Interviewer: The target is a DUF1638 domain-containing protein from a Gammaproteobacteria bacterium: MPDPCLVIACGALAREIQHLKTLNAWHHMTLQCLDAALHNTPAKIPALLASKIKLAESRYQKIFIAYGDCGTQGKIDELIEAHPHISRLPGPHCFAAFAGKTLFEQMNLQDPGIFWLTDFLVRHFDTMVVESLGLNQHPELLPLYFGHYSTAVYLSQEQDEQLLDRAKQAAKRLNLNFQHRAVGYQPLEQPLAWVAA

The starting design is an 86-residue minibinder: GNYMYLLYLIFRDYVEKAKFQIRKFAPNLADELKEVDKIMEEARRKAEEAEESPDDDDEELIKEIKSLLKEAIKKIEELYEKMRNQ

How does it sit on the target?

Designer: Every structure and binding change here is computed rather than measured. The binder's first helix lies along the target. Near its beginning, binder residues Tyr3, Leu6, Leu7 and Ile10 cover a largely hydrophobic patch that includes target Leu133, Leu141, Leu144 and Tyr145. Its middle crosses the target's Pro112 loop, and its far end reaches target Glu105 and Leu109. The third helix adds contacts alongside.

Interviewer: Is the Q21H variant better, worse or the same as the start for binding?

Designer: Worse, by prediction. Gln21, on the binder's first helix, hydrogen-bonds to the backbone of target Glu105 and rests against Asn108. A shorter, stiffer histidine may miss that bond, though the variant has no reliable placement to confirm it.

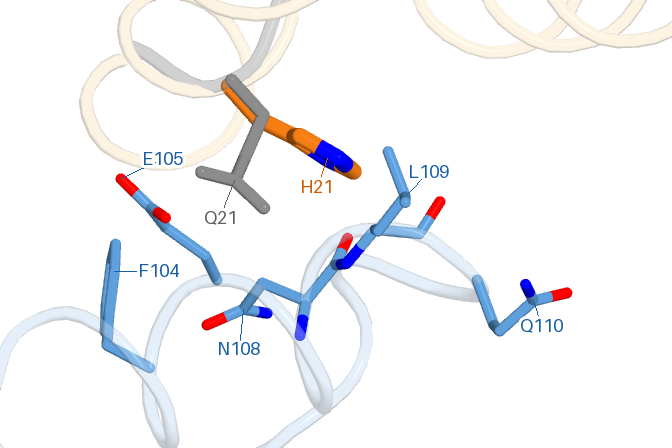
Q21H overlaid on the earlier pose near target Glu105 and Asn108, with the old side chain gray, the new one orange and target residues blue. In every panel, a dashed line is a polar contact in that particular model; the text goes by what most predictions agree on, which may be fewer bonds.

Interviewer: So if I introduce D13V+Y14L, does binding go down?

Designer: Yes, predicted binding drops sharply. Midway along the first helix, binder Asp13 hydrogen-bonds to target Tyr149, while binder Tyr14 lies against target Pro112, Gly113 and His148. The new contacts are uncertain, but valine's side chain cannot hydrogen-bond and leucine lacks a flat ring, so either could be responsible.

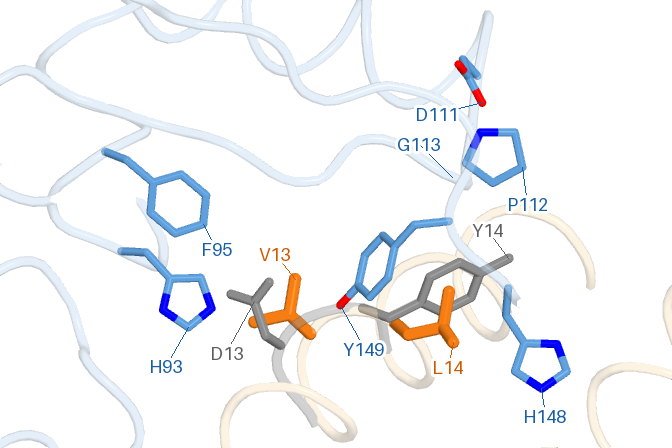
D13V+Y14L with target Pro112, Gly113, His148 and Tyr149.

Interviewer: Does Y5F+L7E improve recognition of the target?

Designer: No, modelled recognition worsens greatly, and no dependable pose emerges. Early in the first helix, binder Tyr5 only grazes target Asn40, whereas binder Leu7 nestles against target Leu144 and Tyr145. Burying a charge there is the likelier problem, although this trial doesn't separate the substitutions.

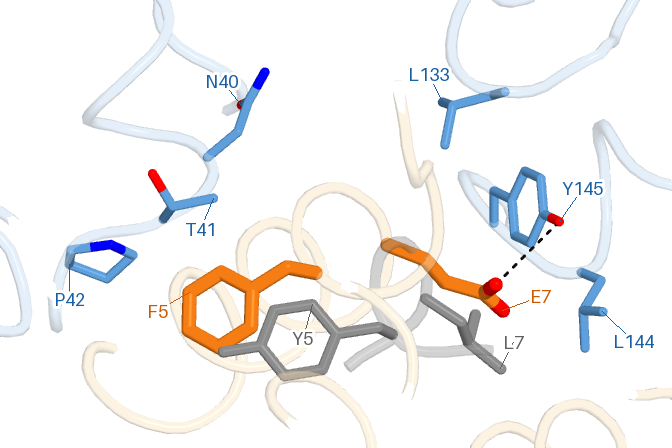
Y5F+L7E with target Asn40, Leu144 and Tyr145.

Interviewer: Would Q21H+K24W be a step backward for this binder?

Designer: Yes, a large one in the predictions. Binder Lys24, late in the first helix, forms a salt bridge with target Glu105, despite the like charge of target Lys101 nearby. The pair fares worse than Q21H alone, suggesting that tryptophan adds a cost, perhaps through bulk or the lost bridge. Where it would sit is unclear.

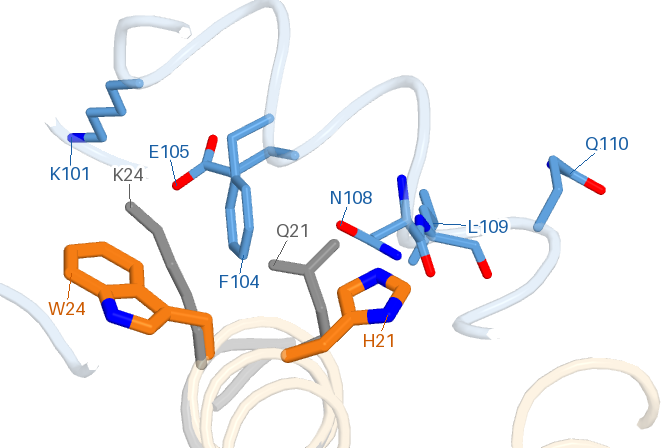
Q21H+K24W overlaid on the earlier pose, with target Lys101, Glu105 and Asn108.

Interviewer: Suppose someone swaps in L9F. Is that an upgrade?

Designer: No, a predicted downgrade. Leu9 on the binder's first helix leans on target Asn40. Phenylalanine is also hydrophobic but larger and more rigid, so it may fit poorly. Without a trustworthy pose, that remains an inference.

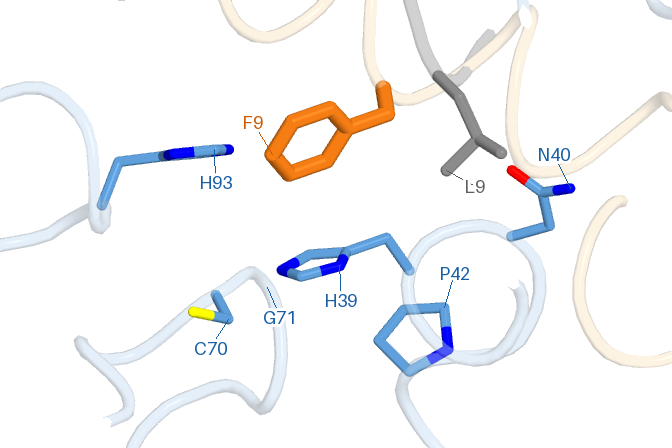
L9F with target His39, Asn40 and Pro42.

Interviewer: Is Y5W better, worse or the same?

Designer: About the same, as computed. Tryptophan skims target Asn40 just as binder Tyr5 does, so this position seems peripheral enough to accept a larger ring without profiting from it. The starting design remains the current lead.

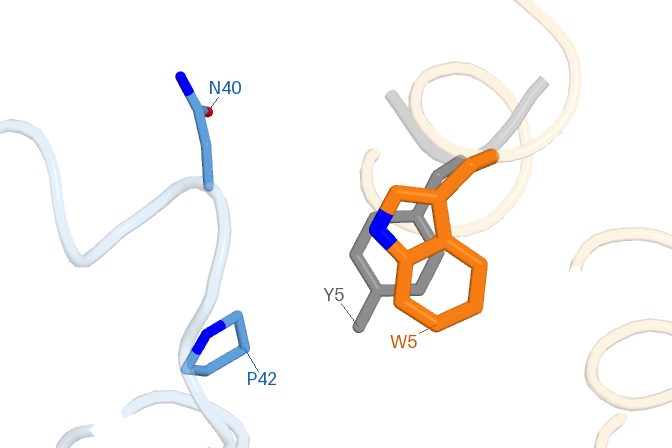
Y5W with target Asn40 and Pro42.

Interviewer: If I introduce Y14S+Y80W, does binding fall?

Designer: Yes, it is predicted to fall steeply. Serine removes the binder's Tyr14 ring from the target's Pro112 loop. On the third helix, binder Tyr80 hydrogen-bonds to the backbone of target Asn108 and touches Leu109 and Pro112, and tryptophan lacks its hydroxyl. The variant can't be placed reliably, and either change may contribute.

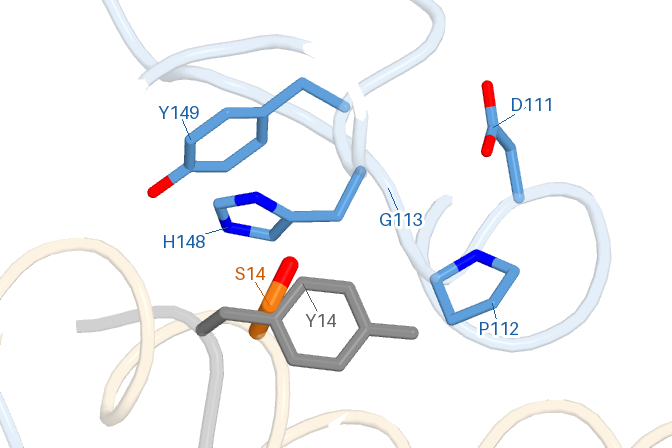
Y14S with target Pro112, Gly113 and His148.

Interviewer: Does R12I+K17D confer better recognition?

Designer: No, recognition is expected to worsen. In the first helix, binder Arg12 brushes target Pro42 and Gly71, and binder Lys17 hydrogen-bonds to the backbone of target Ile114. Aspartate is short and cannot donate that bond. That could explain the loss, but the new contacts are unresolved and R12I may share the blame.

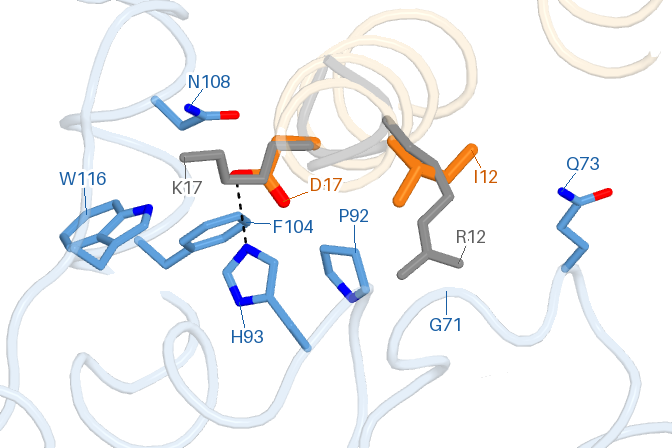
R12I+K17D with target Gly71, His93, Phe104 and Asn108.

Interviewer: Would Y14V alone be a step backward?

Designer: Yes, computed binding worsens greatly, leaving no convincing pose. This trial isolates binder Tyr14. Valine probably cannot span target Pro112, Gly113 and His148 as the ring does, and its branching close to the backbone suits a helix less well. Both earlier pairs that remove the ring fit this reading.

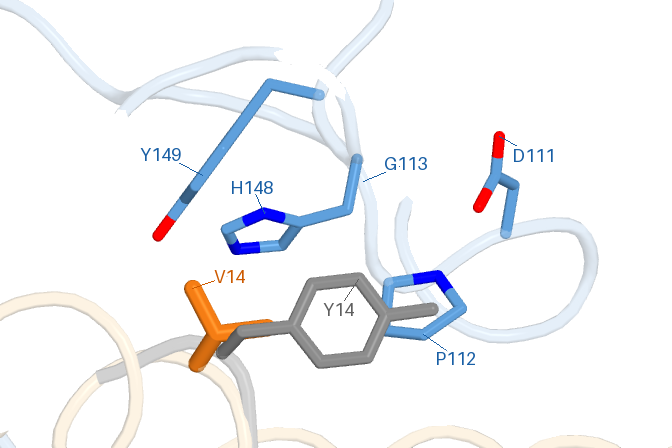
Y14V overlaid on the earlier pose, with target Pro112, Gly113 and His148.

Interviewer: Suppose someone swaps in F20V+A50L. Would that be an upgrade?

Designer: Yes, a large predicted upgrade, and it becomes the current lead. The contacts don't explain it. Binder Phe20, on the first helix, lies against target Pro92 and Phe104, while valine makes no lasting contact. Position 50, on the second helix, has none before or after, and binder Leu9 loses its contact with target Asn40. Leucine might stabilize the binder's fold, or valine might let the helix settle differently, but neither is tested alone.

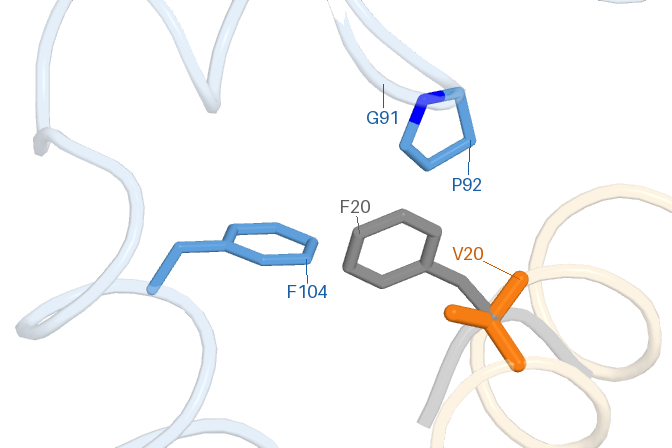
F20V with target Gly91, Pro92 and Phe104.

Interviewer: Is adding D13H+K17R better, worse or the same as the current lead?

Designer: Worse, the predictions say. In the current lead, binder Asp13 only grazes target His93 and Tyr149, and histidine does likewise while also brushing His39. Binder Lys17 now rests on target Phe104, whereas arginine meets His93 and hydrogen-bonds to the Ile114 backbone. These contacts give no clear reason for the loss, and an added hydrogen bond evidently guarantees nothing.

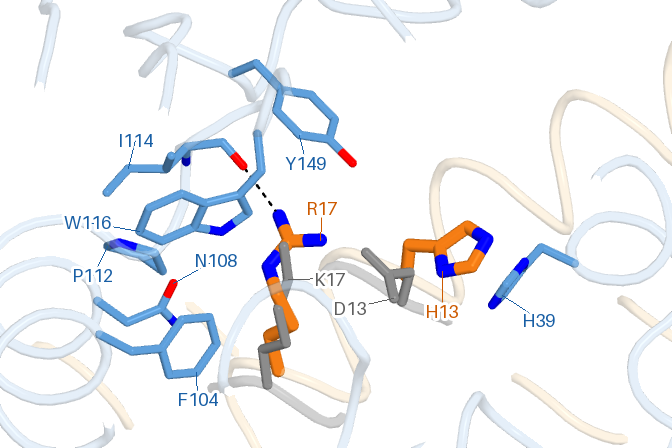
D13H+K17R with target His39, Phe104, Ile114 and Tyr149.

Interviewer: So if I introduce Q21Y+I73Y, does binding go down?

Designer: Yes, modelled binding drops a long way. Binder Gln21 sits against target Asn108, and binder Ile73, on the third helix, against target His148. Large rings may crowd either site, but there is no credible pose to show it.

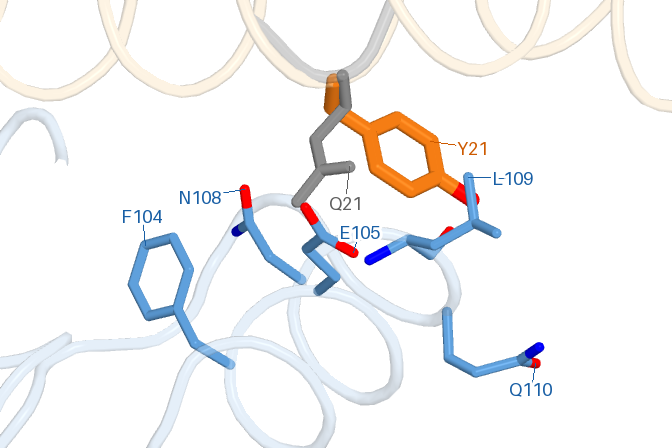
Q21Y overlaid on the earlier pose, with target Glu105, Asn108 and Leu109.

Interviewer: Does I73N+Y80R improve recognition?

Designer: Yes, predicted recognition improves, and both substitutions join the current lead. Binder Asn73 keeps isoleucine's contact with target His148 and adds a hydrogen bond, which plausibly suits that polar ring. Binder Arg80 stays against target Pro112 but gives up tyrosine's contacts with Asn108 and Leu109.

The first helix's contacts shift too. Binder Leu6 gains target Asn40, binder Lys17 gains target Asn108, and binder Gln21 trades Asn108 for a hydrogen bond to the backbone of target Leu109. Binder Lys24 no longer presses on target Glu105 or lies near the like-charged Lys101. The benefit could come from either substitution or from this wider rearrangement.

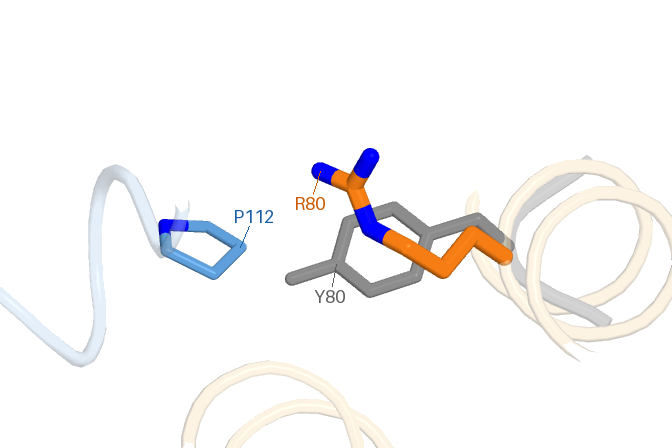
Y80R beside target Pro112, with the old binder overlaid on the new pose.

Interviewer: Would F11I be a step backward?

Designer: No, a predicted step forward, and it is carried into the current lead. Binder Phe11, on the first helix, lies against target His148, while isoleucine only lightly touches Leu144 and Tyr145. The contacts alone don't account for the gain, though a smaller side chain may ease crowding around His148.

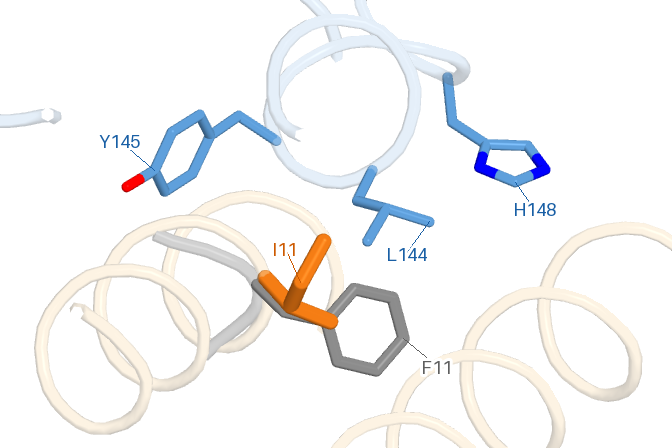
F11I with target Leu144, Tyr145 and His148.

Interviewer: Suppose someone swaps in L9E+Y14T. Is that an upgrade?

Designer: No, a severe downgrade as computed, with no reliable placement. In the current lead, binder Leu9 contacts target Asn40 and Pro42, and binder Tyr14 covers target Pro112, Gly113, His148 and Tyr149. Glutamate puts a charge into a packing site, and threonine is shaped much like valine. Given Y14V, losing the ring may be enough, so glutamate's share is unknown.

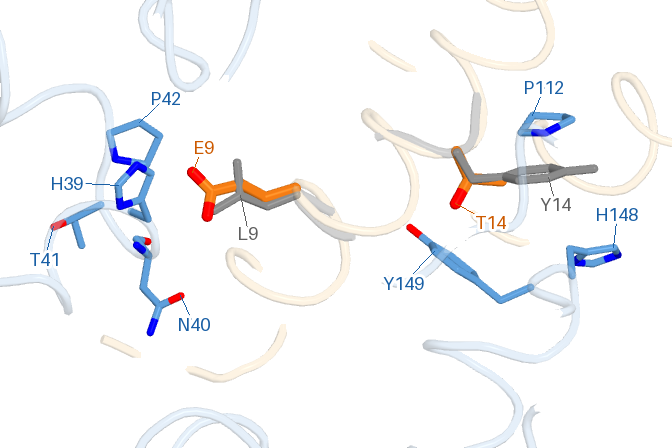
L9E+Y14T overlaid on the earlier pose, with target Asn40, Pro42, Pro112 and His148.

Interviewer: Which design ranks highest overall?

Designer: The one carrying F11I+F20V+A50L+I73N+Y80R: GNYMYLLYLIIRDYVEKAKVQIRKFAPNLADELKEVDKIMEEARRKAEELEESPDDDDEELIKEIKSLLKEANKKIEELREKMRNQ

It is predicted to bind far better than the start, and its interface is modelled with confidence.

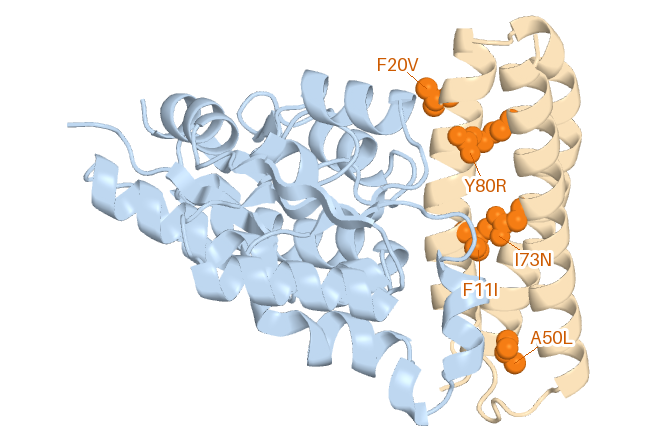
The final complex, with the target pale blue, the binder pale orange and side chains that differ from the start as orange spheres.

Interviewer: What does this target want from a binder?

Designer: The predictions favor a helix that presents hydrophobic side chains, binder Leu6, Leu7 and Ile10, to the patch around target Leu133 and Tyr145, with binder Tyr3 alongside. They favor tyrosine at binder position 14, spanning target Pro112 and His148, and every variant replacing it ranks far lower. Leucine is preferred to phenylalanine at binder position 9, and glutamine to histidine at 21. In the final model, the binder's flexible donors Arg12, Lys17 and Gln21 all hydrogen-bond to the target's backbone.

Bigger is not always better. Isoleucine is favored over phenylalanine at binder position 11, and Val20 with Leu50 and Asn73 with Arg80 are favored as pairs. The latter two rest on target His148 and Pro112, although the Asn73 hydrogen bond is absent from the final model.

Above all, the predictions argue against shrinking binder Tyr14. On the weaker evidence of paired substitutions, they also discourage acidic side chains at binder positions 7 and 17 and bulky rings at 21, 24 and 73.